Researcher: The target is a transcriptional regulatory protein from Gammaproteobacteria.

Target sequence: MTAPLTLLIVEDETPLAEMHAEYIRHIPGFSQILLAGNLAQARMMIERFKPGLILLDNYLPDGRGINLLHELVQAHYPGDVVFTTAASDMETVSEAVRCGVFDYLIKPIAYERLGQTLTRFRQRKHMLESIDSASQKQIDEMFNAYARGEPKDELPTGIDPLTLNACENCLKSLVCNIRQKRWRRH

Starting minibinder: DEFDSFDEVIDKAEEELEENKDEEEAEIEPSYPAKVDGKKHIVSAQKKYDPENDYPYIIIKIEEVKQ

This is the structural model for those sequences.
Amino acid sequence: MTAPLTLLIVEDETPLAEMHAEYIRHIPGFSQILLAGNLAQARMMIERFKPGLILLDNYLPDGRGINLLHELVQAHYPGDVVFTTAASDMETVSEAVRCGVFDYLIKPIAYERLGQTLTRFRQRKHMLESIDSASQKQIDEMFNAYARGEPKDELPTGIDPLTLNACENCLKSLVCNIRQKRWRRH
Amino acid sequence: DEFDSFDEVIDKAEEELEENKDEEEAEIEPSYPAKVDGKKHIVSAQKKYDPENDYPYIIIKIEEVKQ
Repeated sequence: MTAPLTLLIVEDETPLAEMHAEYIRHIPGFSQILLAGNLAQARMMIERFKPGLILLDNYLPDGRGINLLHELVQAHYPGDVVFTTAASDMETVSEAVRCGVFDYLIKPIAYERLGQTLTRFRQRKHMLESIDSASQKQIDEMFNAYARGEPKDELPTGIDPLTLNACENCLKSLVCNIRQKRWRRH
Repeated sequence: DEFDSFDEVIDKAEEELEENKDEEEAEIEPSYPAKVDGKKHIVSAQKKYDPENDYPYIIIKIEEVKQ
């Protein structure tokens, strides 16, 4: 069982944010849910509560969520971001992917899809917390999980370019979240 | 009265939740006004117990009151 998590929802439509919170309340492991209707509130809640996961909408009354994402990356914030946006904003989606977001969701959000994201997040959080100290075997096992879509006739050693092509989004997200300091890759 | 910082009003709401932590059958939702940077807000906290989960869950919300 992983430690309880704090989740921040940044969404200016209060009824929608409350609907997300109602769904998330039924998922084990998220013991505190924060609702912020704009970026200023989100920044305050991030500073005070240090949420492990942030559901971040791009269009907010006081600016764009992508700018907050850049701020978090520059500050080496250890929490993860799930970006939400309208289907027509592919440039913003590309930018969010380059920043290493955990996932992105196209509005309107299907709760089955959101549940899959949250389940994946909890599973990866549990895996990362089970590493008492980094060992080569544990690191290889994390990269092998990303490479499960490839044949298992070889075990990666360090960086594997073929594995990167096969599981690029998952690998970039995990590497960003684990290695937010020195050797983060884009 | 009305708070002038989010930190103070959130501290008050969390204090009220802690003071009532043993009331498992009742849902407690402290709510307080705050005026920060000239804008009015309602800050609320809610603690609920789901009998099918071992973890209580807490929702903290800041909502700007439109004028």

Modeller: Every structure and effect on binding described here comes from computation, not measurement.

Researcher: What does aspartate in place of Glu14, in the binder's helix, do?

Modeller: The predicted effect is negative. The side chain shortens and keeps its charge, but neither design can be placed reliably on the target, so contacts offer no explanation. The starting design remains the incumbent.

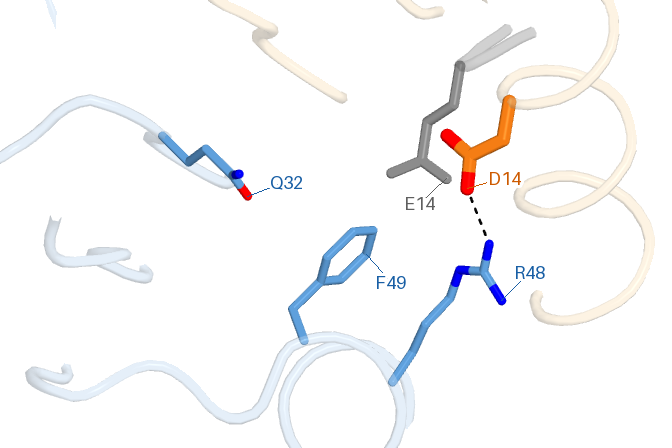
Aspartate (orange) in place of binder Glu14 (gray), with target Gln32, Arg48 and Phe49 (blue). In every panel, a dashed line is a polar contact in that particular model; the discussion ignores those that don't recur across predictions.

Researcher: And valine in place of both helix residue Phe6 and loop residue Asn53, with tyrosine in place of Ile59 on the third strand?

Modeller: This candidate is inferior by the score. Its position on the target is also uncertain, and the mutations cannot be judged separately.

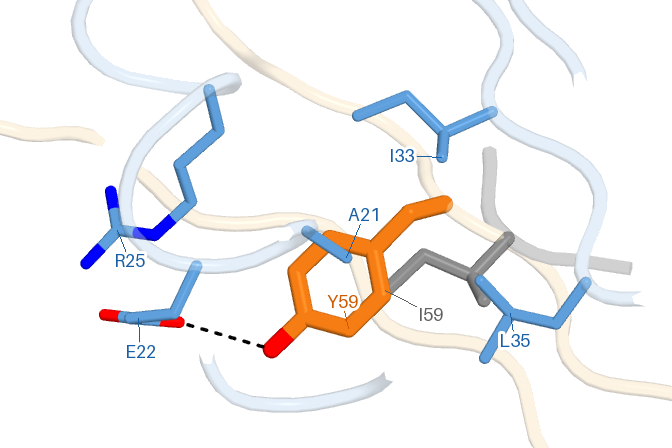
Tyrosine in place of binder Ile59, with target Ala21, Arg25, Ile33 and Leu35.

Researcher: What about tyrosine in place of Lys48 on the second strand, with serine in place of Tyr57 and valine in place of Ile58 on the third?

Modeller: Predicted binding is improved, making this the incumbent, and a credible binding arrangement appears. Binder Tyr48 lies against target Arg25 and Ile33 and hydrogen-bonds to the backbone of target Phe30. Binder Ser57 meets target Ser31, while Val58 touches target Gln32 and forms backbone hydrogen bonds with Ser31 and Ile33, as paired strands do. Smaller side chains may let the strands approach, though no mutation can be credited alone.

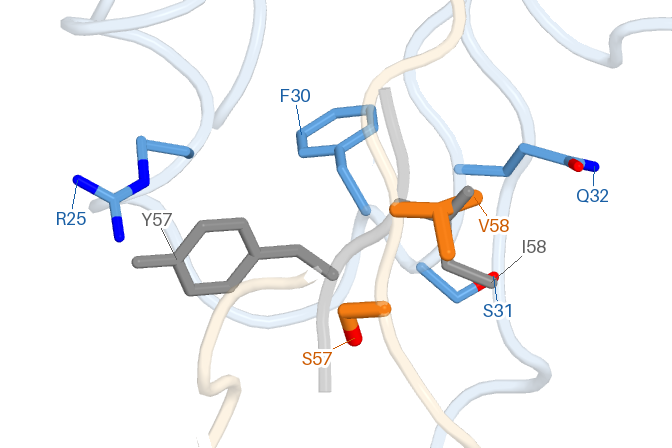
Serine and valine in place of binder Tyr57 and Ile58, with target Arg25, Phe30, Ser31 and Gln32.

Researcher: How about tyrosine in place of Phe6, with serine in place of Pro56 and leucine in place of Lys61 on the third strand?

Modeller: Predicted binding is greatly reduced, and the placement becomes uncertain again. In the incumbent, Phe6 nestles against target Met44, Met45 and Arg48, while Lys61 touches target Leu35 and forms a salt bridge with Glu18. Removing that charge or adding a hydroxyl beside the methionines could be responsible.

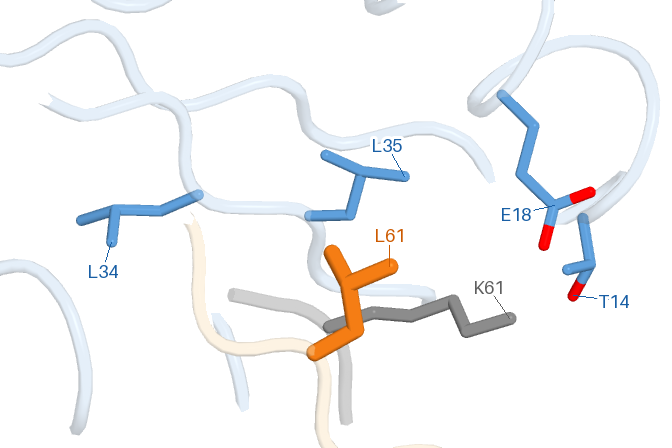
Leucine in place of binder Lys61, overlaid on the incumbent's pose, with target Thr14, Glu18, Leu34 and Leu35.

Researcher: And arginine in place of Tyr55, on the third strand?

Modeller: It is superior by the score and is carried forward. Neither the aromatic ring nor its positively charged replacement touches the target consistently, so the contacts leave this gain unexplained.

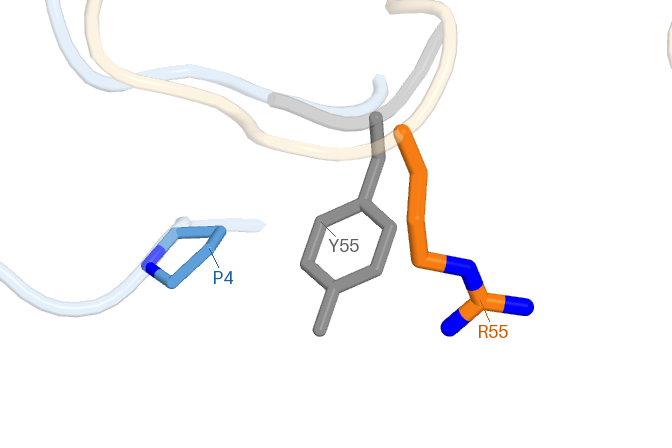
Arginine in place of binder Tyr55, with target Pro4.

Researcher: In the helix, what about leucine in place of Ile10 and aspartate in place of Glu14?

Modeller: Predicted binding is reduced. Binder Ile10 rests against target Arg48 and Phe49, and Glu14 forms a salt bridge with that arginine; neither replacement maintains contact. Binder Asp7 also loses its backbone hydrogen bond to the arginine, and Asp11 its salt bridge. Altered branching and shorter reach may loosen this patch, despite new contacts from binder Phe6 and His41.

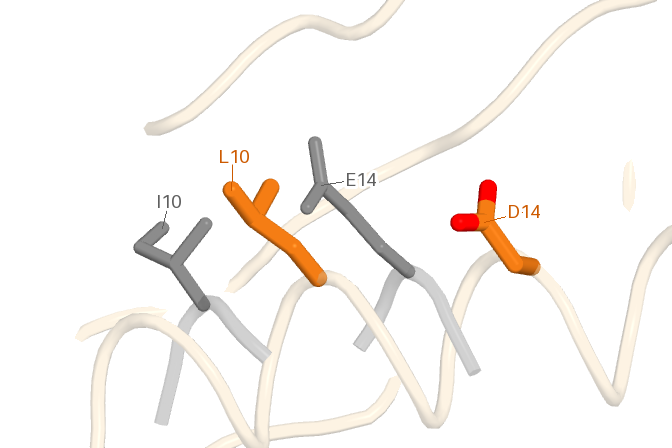
Leucine and aspartate in place of binder Ile10 and Glu14, with the incumbent overlaid on the new pose.

Researcher: What does phenylalanine in place of Pro30 do on the binder's first strand?

Modeller: The predicted effect is positive, and this becomes the incumbent. Neither residue has a lasting target contact. Proline lacks the backbone hydrogen used in strand pairing, so replacing it might help the binder's own sheet.

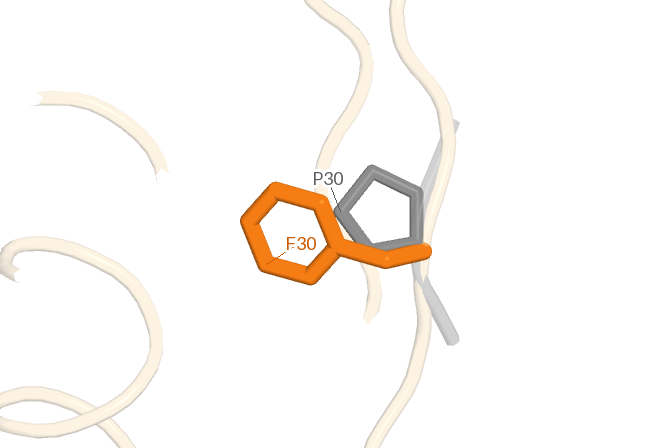
Phenylalanine in place of binder Pro30.

Researcher: And phenylalanine in place of loop residue Glu23, with tyrosine in place of Asp50 on the second strand?

Modeller: That candidate is far inferior by the score. Binder position 23 stays out of steady contact. Asp50 only grazes target Arg25 and His26, whereas tyrosine lies against His26 and Pro28 and hydrogen-bonds to the His26 backbone. Other contacts form too, but binder Phe6 loses target Met45 and Arg48, and binder Val36 loses target Met44. That largely hydrophobic packing may matter more than the gains.

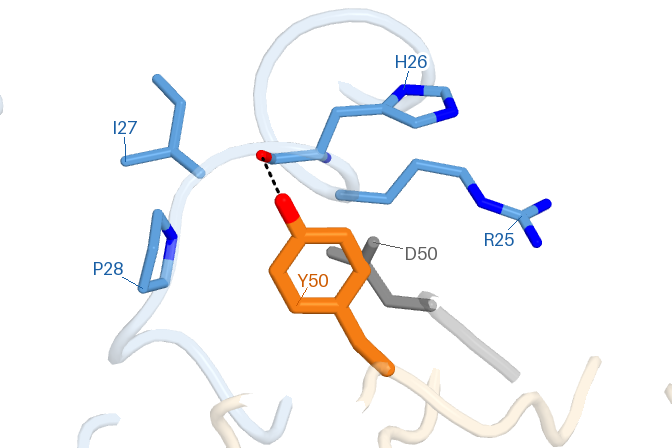
Tyrosine in place of binder Asp50, with target Arg25, His26, Ile27 and Pro28.

Researcher: Suppose tyrosine in place of Asp50 comes with two loop mutations, glycine in place of Ala26 and glutamate in place of Asn53?

Modeller: The predicted effect is strongly negative. Binder position 53 trades contact with target Pro28 for a salt bridge with Arg25, which the tyrosine merely brushes. Binder position 26 has no steady contact either way. The same Phe6 and Val36 contacts disappear, and the new charge pair apparently cannot compensate.

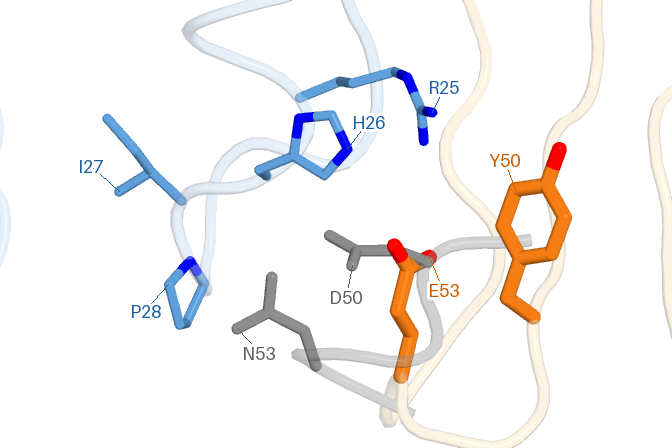
Glutamate and tyrosine in place of binder Asn53 and Asp50, with target Arg25, His26 and Pro28.

Researcher: What about tyrosine in place of Asp50 with asparagine in place of His41, on the same strand?

Modeller: Predicted binding is sharply reduced. Binder His41 only skims target Gln41 in the incumbent, and this candidate has no dependable placement from which to trace a cause.

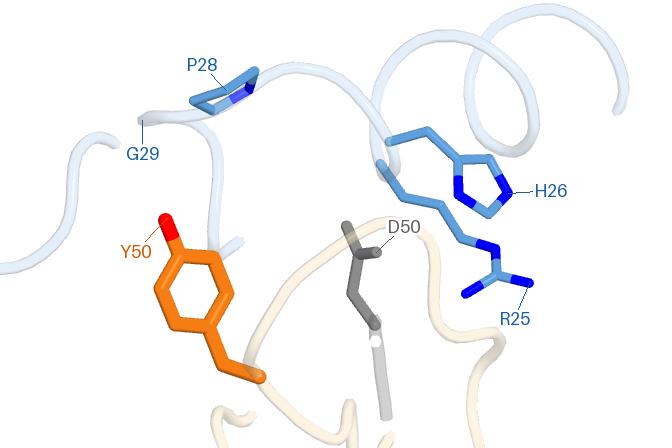
Tyrosine in place of binder Asp50, overlaid on the incumbent's pose, with target Arg25, His26, Pro28 and Gly29.

Researcher: And tyrosine in place of Asp50 alone?

Modeller: It is inferior by the score, so aspartate stays. The ring rests on target His26, while binder Phe6 and Val36 lose the same contacts again. This isolates tyrosine as unfavorable, perhaps because its bulk shifts the binder, though the combinations fare worse still.

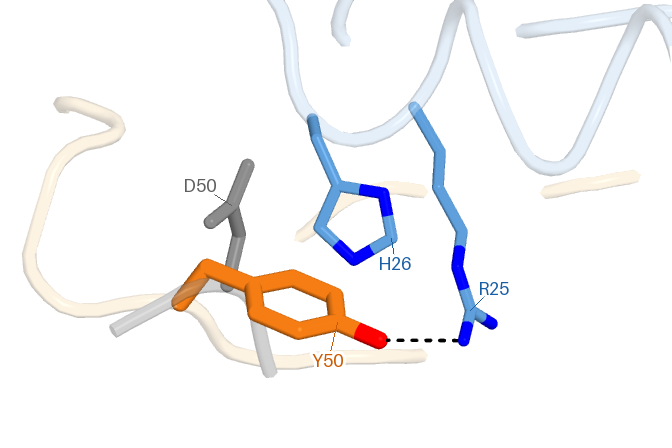
Tyrosine in place of binder Asp50, with target Arg25 and His26.

Researcher: How about lysine in place of Glu19 in the helix, with serine in place of Pro56?

Modeller: Predicted binding is improved, and both join the incumbent. Contacts do not explain it: binder position 19 makes no persistent contact, and position 56 only brushes target Ser31, before and after. Serine is evidently tolerated here, which casts suspicion on its earlier companions, the Phe6 and Lys61 mutations.

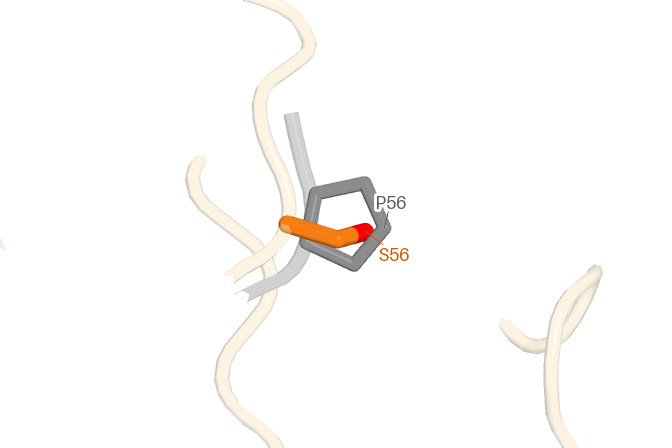
Serine in place of binder Pro56.

Researcher: What follows from lysine in place of loop residue Asp4, leucine in place of Phe6, and glycine in place of Glu27 on the first strand?

Modeller: The predicted effect is large and negative. Leucine keeps target Met44 but loses Met45 and Arg48, and binder Asp7 now touches that arginine without its backbone hydrogen bond. Binder positions 4 and 27 lack steady contacts throughout. Losing the broad aromatic ring is a plausible cause, but is not isolated.

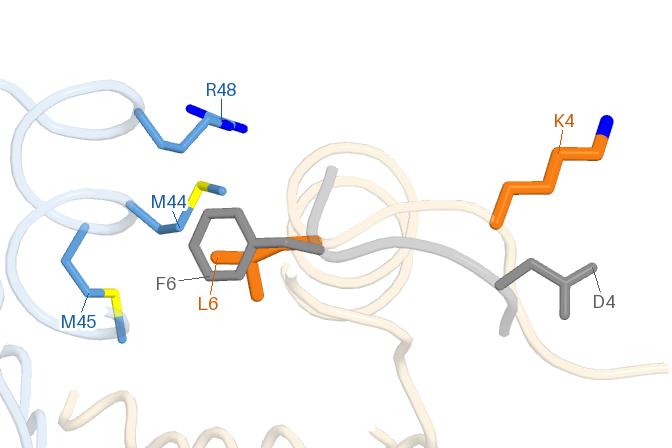
Leucine and lysine in place of binder Phe6 and Asp4, with target Met44, Met45 and Arg48.

Researcher: Along the third strand, what about tyrosine in place of Arg55, threonine in place of Ile60 and lysine in place of Glu63?

Modeller: This candidate is far inferior by the score. Binder Arg55 now grazes target His26 and Pro28, whereas tyrosine lies along target Pro28 through Ser31, hydrogen-bonding to the backbone there. Threonine preserves the strand pairing and contact with target Leu34 but loses Phe49, and binder position 63 loses a faint contact with target Gln41. Binder Phe6 and Val36 again shed packing. The hydrophobic losses may outweigh the added hydrogen bonds.

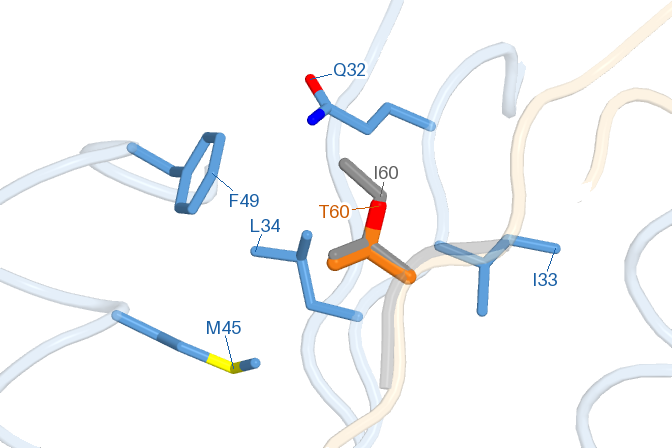
Threonine in place of binder Ile60, with target Ile33, Leu34, Met45 and Phe49.

Researcher: And tyrosine in place of Glu64, further along that strand?

Modeller: Predicted binding is reduced. Glutamate lightly touches target Asn38 and Gln41, while tyrosine finds no steady partner. Binder Ile10 gains target Met44, but the Phe6 and Val36 losses recur, and binder Glu63 approaches the like-charged target Glu18. This suggests an unfavorable shift across the interface.

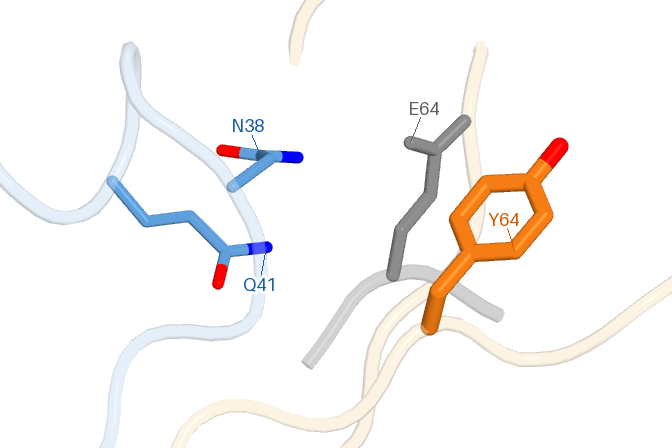
Tyrosine in place of binder Glu64, with target Asn38 and Gln41.

Researcher: Which design is best overall?

Modeller: The incumbent, with this sequence: DEFDSFDEVIDKAEEELEKNKDEEEAEIEFSYPAKVDGKKHIVSAQKYYDPENDRSSVIIKIEEVKQ

It carries the new residues Lys19, Phe30, Tyr48, Arg55, Ser56, Ser57 and Val58. It is far superior to the start by the score, with a confidently predicted interface.

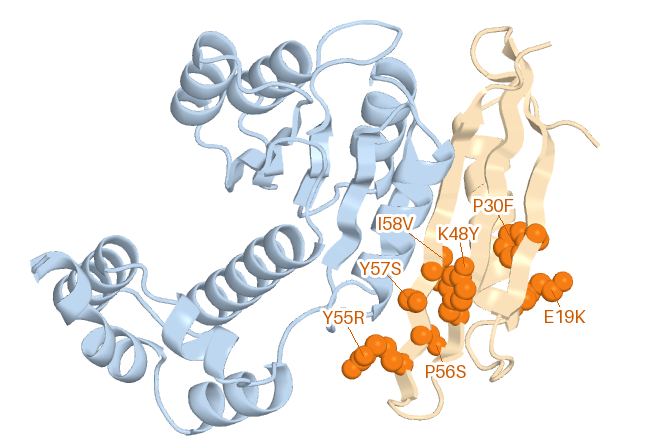
The final complex, with the target pale blue, the binder pale orange and side chains that differ from the start as orange spheres.

Researcher: What does this target want from a binder?

Modeller: The predictions favor a strand whose Val58, Ile60 and Ile62 pair with the target backbone at Ser31, Ile33 and Leu35. Hydrophobic side chains suit it: binder Ile59 meets target Ala21 and Leu35, Ile60 meets Leu34 and Phe49, and Ile62 meets Gln41 and Met45. Alongside are a small Ser57 against target Ser31, an aromatic Tyr48 against target Arg25 and a positive Lys61 facing target Glu18.

On the binder's helix, they favor phenylalanine at position 6 against target Met44 and Met45, isoleucine at 10 against target Phe49, and acidic Asp7, Asp11 and Glu14 around target Arg48. Binder Val36 adds nonpolar contact with target Met44.

They disfavor tyrosine at binder positions 50 and 64 and a shorter acid at 14. Less certainly, since those mutations come in combinations, they disfavor replacing Phe6, Ile10, Ile60 or Lys61. Above all, they argue against gaining peripheral contacts at the expense of packing on the target's methionine patch.